Q: What surface of the target does this antibody Fv cover?

A: A mostly helical face of a DUF7768 domain-containing protein from Pseudomonadota, plus adjoining loops. Every structure and binding outcome here is computed, not measured.

Q: The target sequence is: MLEEAEDRVARAAIEGRQMRAGGTVISCLPKPYHDSRKPLVILESPYGGNVARNTEYARACLLDCLRRGEAPIASHLLHTQVLDDMRPDERELGIEAGLAWYRVAEKCVVYEDFGMSRGMAEGTARARSYGVPVEYRRLEGWRVAA

The starting Fv is: VH: QVQLQESGPGLVKPSETLSLTCTVSGFSFSNVAVHWVRQAPGKGLEWLGVILAGGKTNYNTPFTSRLTISVDTSKNQFSLKLSSVTAADTAVYYCARQYLDGFDHWGQGTLVTVSS VL: EIVLTQSPDFQSVTPKEKVTITCRASQSVYHILHWYQQKPDQSPKLLIKHASTLESGIPSRFSGSGSGTDFTLTINSLEAEDAATYYCQQDWETLFTFGQGTKLEIK

Modelled complex:
């Protein structure tokens, strides 16, 4: 009963998107519950340099997004598990794969407790170029404990 | 194999609407933005505006009342319309692709002369 | 609106010499600044993206540097084919802007 209702809501969200299949455009009308969906957000935070600290910070930022009721994606945490960011071809592959999120994200959230790194500035500019609004954030209490 | 090519009339009368088409191939529309840039004879580059794959546009401030950029994905075509033209609108008009960063591919440009 | 001011507007240069062109932004664009080359009667060509990253196929005599508001394009050993007009461009903000251009001619 509950599982079937949740599955119907998930299908309605998918069906609310326009699809193209075999040269035919299939229009998916929105369902009544699309406003209850968690906003999909692209998460920007530093990665290169002090990778251990930056990974811990990125996880804290991810948790902050979840606590705000958002659906965050942090490609710099996902793609770097399987791609070597120091290899130019693999870095480009990760960036190209991440572009799909710009088409569906409601905003890009930039966590700036450690300033704006080179990668963050690039991601922020790309978000703007693809029409994704940018929101800046800082974590409360991040520097409370060592 | 990425290609962009501008086309349209080379001569437009003052007060009329300049209409141009950019025919594209070799890339997915879902991953790019297409820009229009013009260059008056002997002058620098002037950014006019951009259209994203979803149809969202952003226009340079002096052109917001006169410029329309649109896309027809079934024809692989981007369009520019500039209304109420004057001699100041005489220029070479370019369409250009932005994939990740920068305008990495440009059309050849088409000269439009606004003259009586 | 972010204004990009290039210097010089024009320079007559000798082959094999080092040439430096500057671009100053009216506010910080971080490193989100690009350089283009436009030869006579041709379309612009992307040379450098993000201040310092050479685009594929561009000769290594071209280099770029800078961040924030001050940027430099350098041609380390000028060749005759480098006679062109050079433009900087920012896309940090959605209102994209170009510098006014720097024309290089060979003596």
């Amino acid at each position: 009963m509950l599982e079937e209702a949740e599955d119907r809501v998930a299908r309605a969200a998918i069906e609310g998107r326009q699809m193209r299949a075999g040269g035919t455009v299939i229009s998916c009308l929105p369902k009544p519950y699309h406003d209850s969906r968690k906003p999909l957000v692209i998460l920007e935070s530093p990665y290169g340099g002090n990778v251990a600290r930056n990974t811990e910070y990125a996880r804290a930022c991810l948790l902050d997004c979840l606590r705000r009721g958002e659906a965050p994606i942090a490609s710099h945490l996902l793609h770097t598990q399987v791609l070597d960011d120091m290899r130019p071809d693999e870095r480009e592959l990760g960036i190209e794969a991440g572009l799909a999120w710009y088409r569906v994200a409601e905003k890009c959230v930039v966590y700036e407790d450690f300033g704006m790194s080179r990668g963050m500035a690039e991601g922020t500019a790309r978000a703007r170029s693809y029409g994704v609004p940018v929101e800046y954030r800082r974590l409360e209490g991040w520097r409370v404990a060592a | 194999q990425v290609q962009l090519q501008e086309s349209g009339p080379g001569l437009v009368k003052p007060s009329e609407t300049l209409s141009l088409t950019c025919t594209v191939s070799g890339f997915s529309f879902s991953n790019v933005a297409v820009h229009w840039v013009r260059q008056a004879p002997g002058k620098g580059l002037e950014w006019l505006g951009v259209i994203l794959a979803g149809g969202k546009t952003n226009y340079n401030t002096p052109f917001t009342s006169r410029l329309t950029i649109s896309v027809d994905t079934s024809k692989n075509q981007f369009s520019l319309k500039l209304s109420s033209v004057t001699a100041a609108d005489t220029a070479v008009y370019y369409c250009a692709r932005q994939y990740l960063d920068g305008f990495d591919h440009w059309g050849q440009g088409t000269l439009v002369t606004v003259s009586s | 609106e972010i204004v990009l001011t290039q210097s010089p507007d024009f320079q007559s240069v000798t082959p094999k010499e080092k040439v430096t062109i500057t671009c100053r932004a009216s506010q910080s664009v971080y490193h989100i600044l690009h350089w283009y080359q436009q030869k006579p009667d041709q379309s612009p060509k992307l040379l450098i993206k993000h201040a310092s990253t050479l685009e594929s196929g561009i000769p290594s005599r071209f280099s770029g540097s800078g961040s924030g508001t001050d940027f430099t394009l350098t041609i380390n050993s000028l060749e005759a084919e480098d006679a062109a007009t050079y433009y900087c461009q920012q896309d940090w903000e959605t209102l994209f802007t170009f510098g006014q251009g720097t024309k290089l001619e060979i003596k």

How do they meet?

A: Numbering is sequential along each chain, and residues without a VH or VL label are the target's. VH covers I95, E96, L99, R103, R126, S129 and Y130, while VL follows the stretch from M116 to R128. Each design is compared with the template, the best so far.

Q: Tell me whether VH Y99M + VL I32V affects binding.

A: It seems to: predicted binding weakens sharply. In the template, VH Y99 lies against E96 and L99, and VL I32 against A121, E122 and A125. The variant has no reliable placement, so lost packing is only a plausible cause.

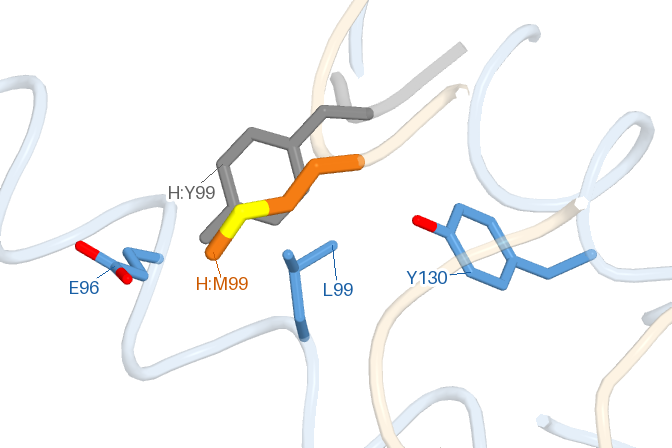
VH Y99M beside E96, L99 and Y130, with the old side chain gray, the new one orange and target residues blue. Dashes in these pictures mark polar contacts in a single prediction; the text counts only contacts that most of the models share.

Q: Imagine the template with only VL Y30W + VL S52R. How does affinity compare?

A: Predicted affinity is lower. VL Y30 rests on M116 and A121, and VL S52 grazes R118. The new arrangement is uncertain, but tryptophan may fit poorly, or arginine may repel R118.

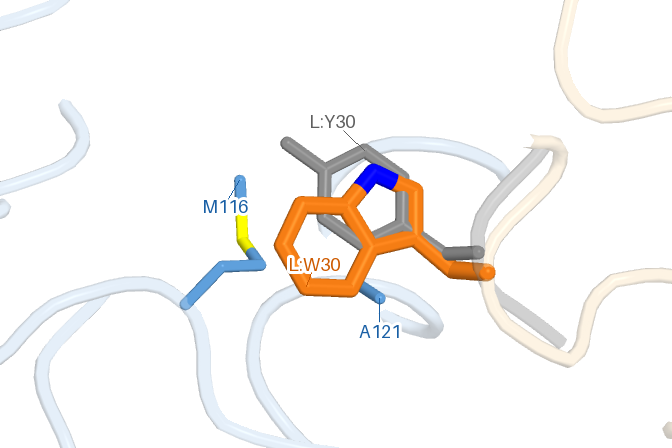
VL Y30W beside M116 and A121.

Q: Is VH Q98Y + VH L100E a stronger binder, a weaker one, or no change?

A: A far weaker one, as modelled, with no dependable pose. VH Q98 hydrogen-bonds to S129, and VH L100 nestles against I95 and L99. A charge in that greasy patch is probably costly, though the tyrosine may contribute.

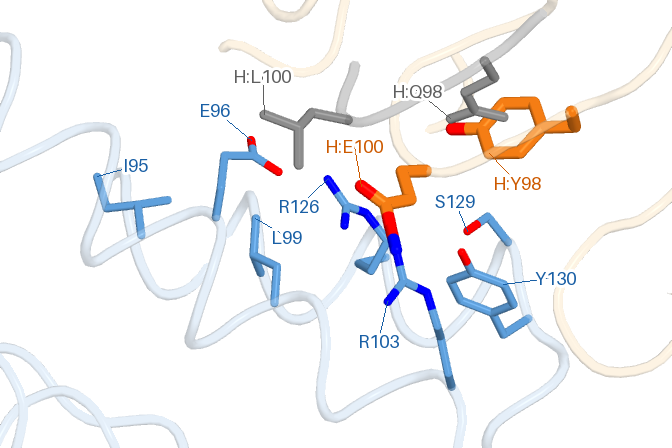
VH Q98Y + VH L100E amid target residues including I95, L99 and S129.

Q: Does VH K56R + VH Q98I make the binder stickier?

A: Yes, it is predicted to be stickier, and becomes the template. Where lysine only brushes G131, VH R56 lies against it and hydrogen-bonds to the A105 backbone. VH I98 swaps a hydrogen bond with S129 for packing. VH H35 also bonds to the S129 backbone, VH A33 meets Y130, and VH L52 reaches Y102. Either substitution could drive the gain.

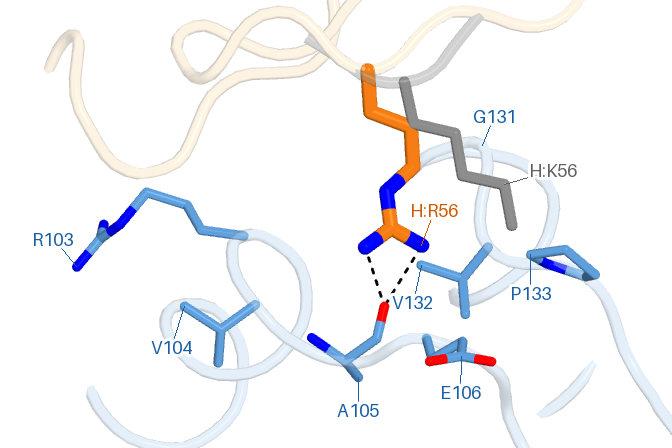
VH K56R near A105 and G131, with the old binder laid onto the new pose.

Q: Does VH R56L affect binding?

A: It seems to: modelled binding weakens. Leucine keeps no steady contact, losing A105 and G131, and the recent gains at VH A33, VH H35 and VH L52 vanish. Arginine's reach and hydrogen-bond donors apparently suit this exposed backbone.

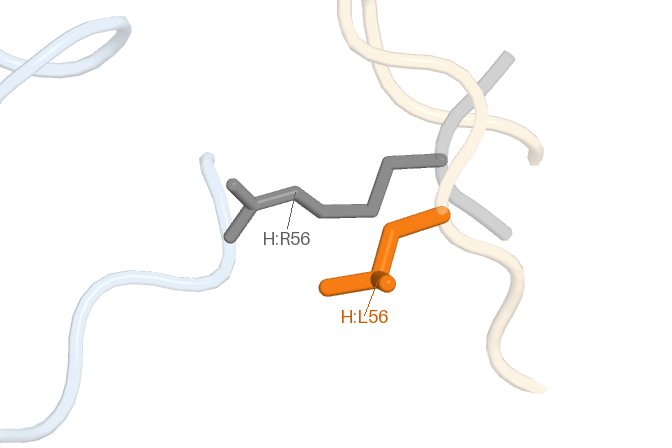
VH R56L, with the old binder laid onto the new pose.

Q: Suppose only VL W92Y differs. What happens to affinity?

A: Predicted affinity is comparable, so the template stays. Tyrosine loses M116 but keeps the packing with A121 and T124 and the backbone hydrogen bond to R128. Neighbouring VL residues gain polar contacts with R128, perhaps compensating.

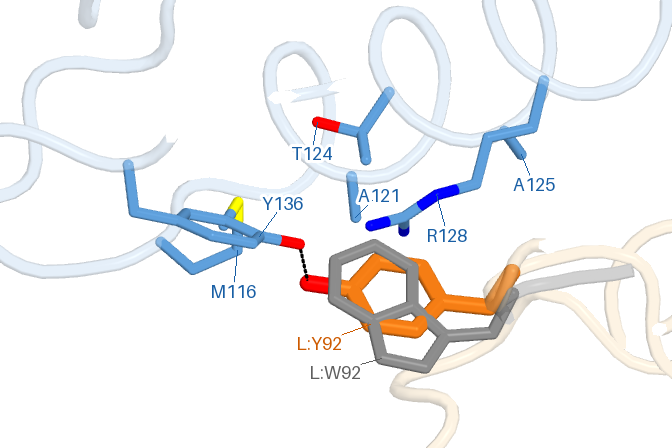
VL W92Y among M116, A121, T124 and R128.

Q: Where does VL S52E fall: stronger, weaker or unchanged?

A: Unchanged in the prediction, and it isn't kept. Glutamate turns a glancing contact with R118 into a salt bridge, which may only repay the cost of taking water from both charges.

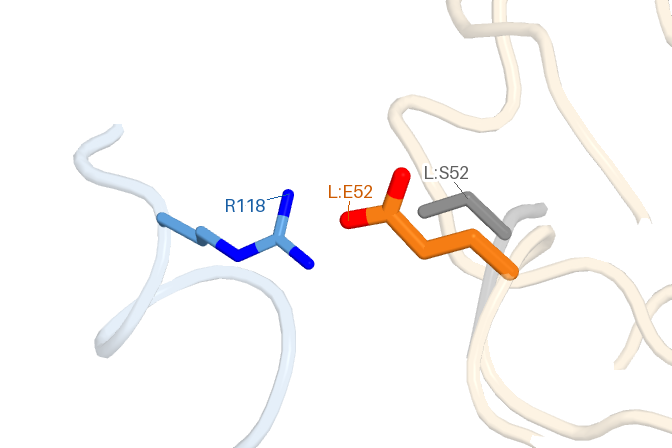
VL S52E beside R118.

Q: Is the binder stickier with VH Y99V + VL W92E?

A: No, it is predicted to be much less sticky, and cannot be placed reliably. The design removes aromatic rings from both the E96 and L99 patch and the M116, A121 and T124 patch. Valine and glutamate probably cover these poorly, but their effects can't be separated.

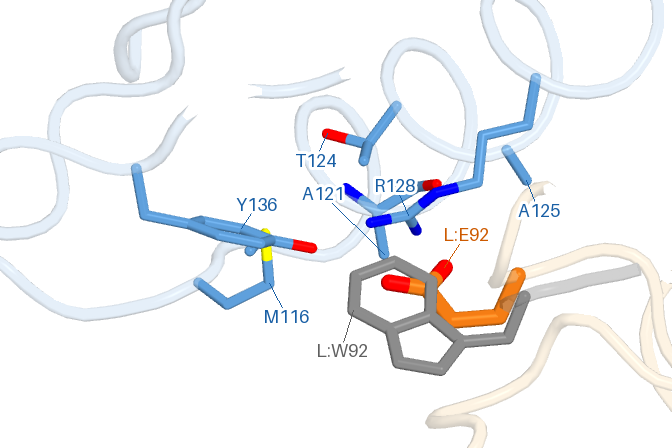
VL W92E near M116, A121, T124 and R128, with the variant laid onto the template's pose.

Q: Tell me whether VL D91Q affects binding.

A: It seems to: predicted binding improves, making this the template. Both side chains hydrogen-bond to S129, so glutamine may help by doing so without burying a charge. Elsewhere, VH R56 bonds to the G131 backbone and VL W92 leans on R128, while VH H35 loses its bond to S129.

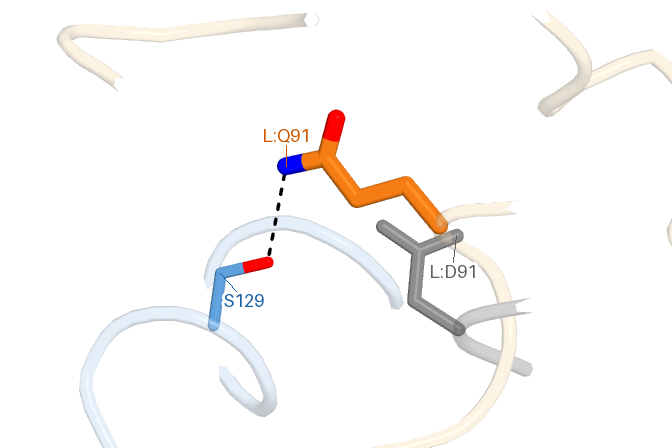
VL D91Q beside S129.

Q: Picture the template with VL H31R + VL H50S. How does affinity compare?

A: It is expected to be lower. Both histidines touch E122, and VL H31 hydrogen-bonds to it. VL R31 gives that up and brings positive charge close to R118, while VL S50 scarcely reaches R118 or E122. Repulsion and lost contact may both count.

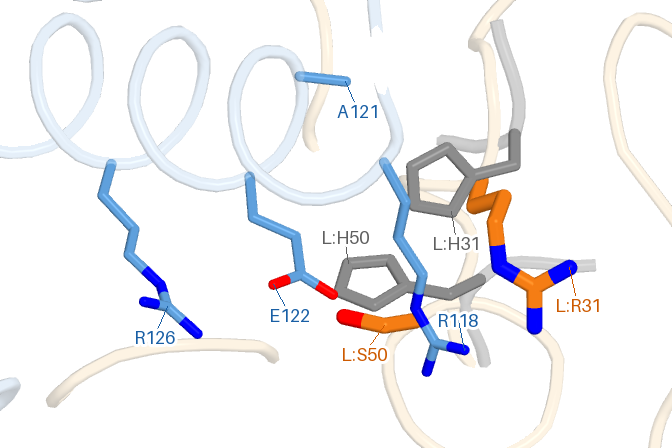
VL H31R + VL H50S near R118 and E122.

Q: Sort VH N31Y + VH D101Y: stronger, weaker or no change?

A: No predicted change, so the template stands. VH Y31 trades hydrogen bonds with R103 and Y130 for packing against L99 and R103. VH Y101 loses the salt bridge to R126 and finds no lasting partner. Either that bridge matters little or the new packing offsets it.

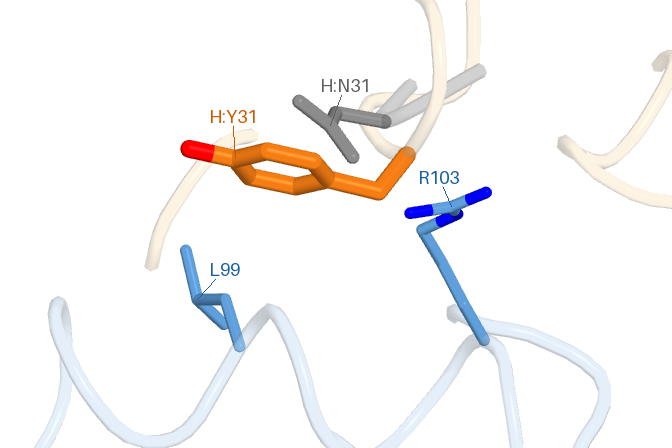
VH N31Y beside L99 and R103.

Q: Does VH S30D + VL W92Y make it stickier?

A: No, less sticky by prediction. VH D30 gains a backbone hydrogen bond to R103, and VL Y92 gains a hydrogen bond to Y136 but stops packing against R128. VL H50 loses its bond to R118. VL W92Y alone is neutral on an earlier template, which casts suspicion on the aspartate, but the contacts don't clearly explain the drop.

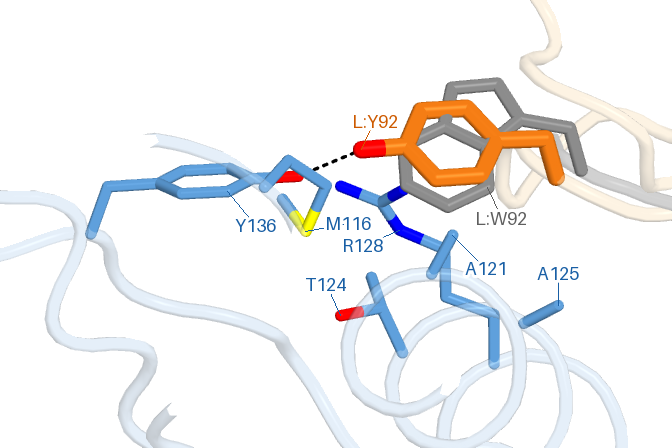
VL W92Y among A121, T124, R128 and Y136.

Q: Does VH S30Y + VH N31Y alter binding?

A: It doesn't appear to in the prediction, and neither is kept. VH Y30 lies along R103 and hydrogen-bonds to it, while VH Y31 contacts A100 and R103 but forfeits asparagine's hydrogen bonds. The exchange may simply be even.

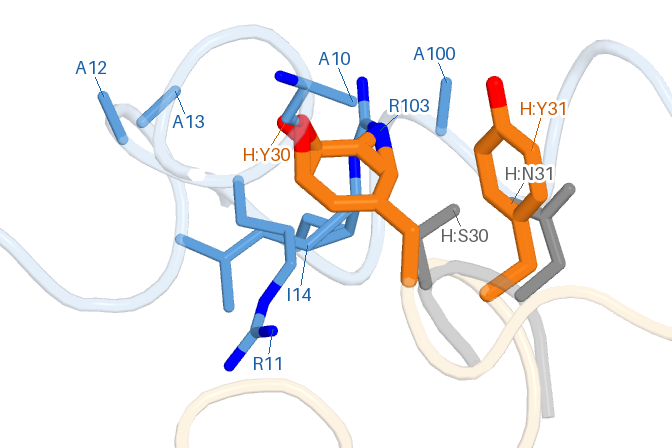
VH S30Y + VH N31Y near A100 and R103, with the old binder laid onto the new pose.

Q: Imagine VH R56F + VL Y30L as the only difference. What of affinity?

A: Computed affinity is lower. VH F56 still touches G131, but its ring cannot hydrogen-bond to the backbone there. VL L30 hardly reaches M116 and A121, which tyrosine covers. Both losses are plausible causes.

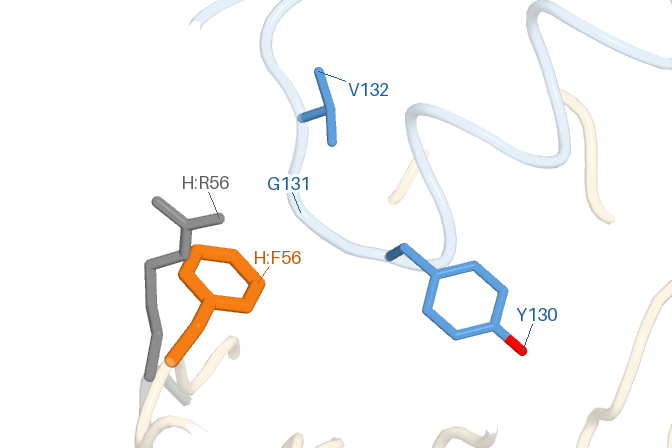
VH R56F beside Y130, G131 and V132.

Q: Which bin takes VH R56Y + VL T94W: stronger, weaker or no change?

A: Far weaker, by prediction, with no trustworthy structure to inspect. Arginine's bond to the G131 backbone is removed, and a bulky ring replaces VL T94, which only skims R128. Crowding there is possible, but remains a guess.

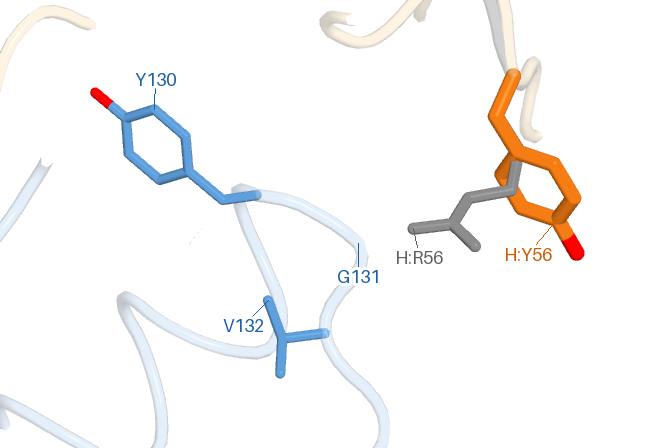
VH R56Y near Y130, G131 and V132, with the variant laid onto the template's pose.

Q: Does VL E93D + VL L95P make the binder stickier?

A: Yes, stickier as modelled, and it becomes the template. VL D93 sits against R128 and forms a salt bridge, where glutamate hardly makes contact. Neither leucine nor proline at VL 95 steadily touches the target, though proline may shape the loop. VH A33 and VH H35 regain Y130 and S129, while VH N31 loses its bond to R103. The credit belongs to the pair.

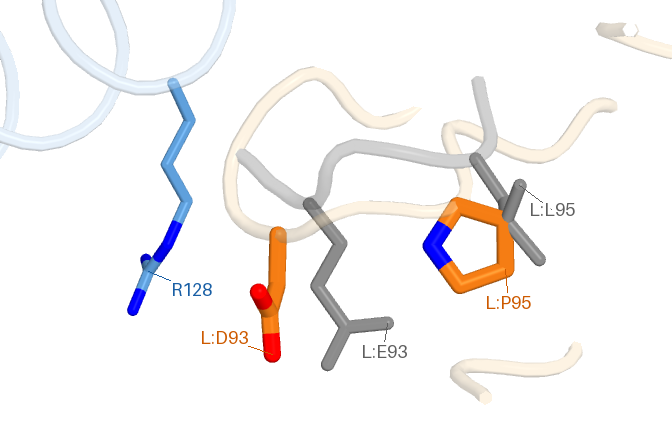
VL E93D + VL L95P with R128.

Q: Which design is best overall?

A: That one, with far better predicted binding than the start. It carries VH K56R + VH Q98I + VL D91Q + VL E93D + VL L95P.

Its sequence is: VH: QVQLQESGPGLVKPSETLSLTCTVSGFSFSNVAVHWVRQAPGKGLEWLGVILAGGRTNYNTPFTSRLTISVDTSKNQFSLKLSSVTAADTAVYYCARIYLDGFDHWGQGTLVTVSS VL: EIVLTQSPDFQSVTPKEKVTITCRASQSVYHILHWYQQKPDQSPKLLIKHASTLESGIPSRFSGSGSGTDFTLTINSLEAEDAATYYCQQQWDTPFTFGQGTKLEIK

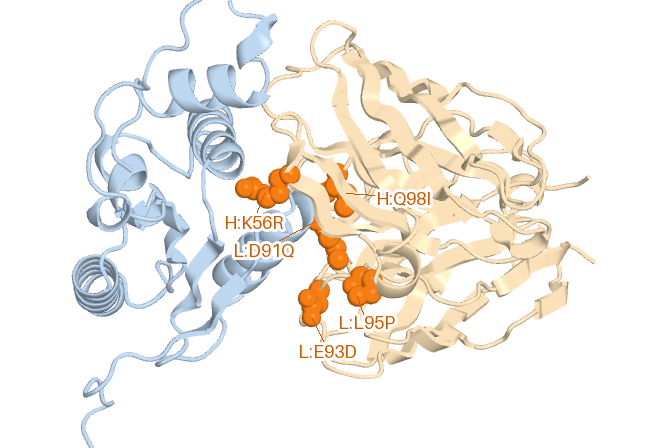
The final complex, with the target pale blue, the binder pale orange and side chains that differ from the start as orange spheres.

Q: What does this target want from a binder?

A: The predictions favor aromatic and nonpolar cover on its helices: VH Y99 and VH L100 over I95, E96 and L99, and VL Y30, VL I32 and VL W92 around A121. Tyrosine can serve at VL 92 in at least one setting. Much of this evidence comes from paired substitutions, so individual roles are inferred.

They also favor well-matched polar partners: arginine at VH 56 for the backbone around A105 and G131, neutral glutamine at VL 91 for S129, and histidines at VL 31 and VL 50 by E122. Isoleucine at VH 98 is favored together with VH R56, and aspartate at VL 93, facing R128, together with VL P95.

They argue against shrinking the aromatic contacts, putting charge on the nonpolar patches, bringing arginine near R118, or replacing VH R56 with leucine or a ring. An added salt bridge to R118 or extra aromatic packing at R103 brings no predicted gain in these designs.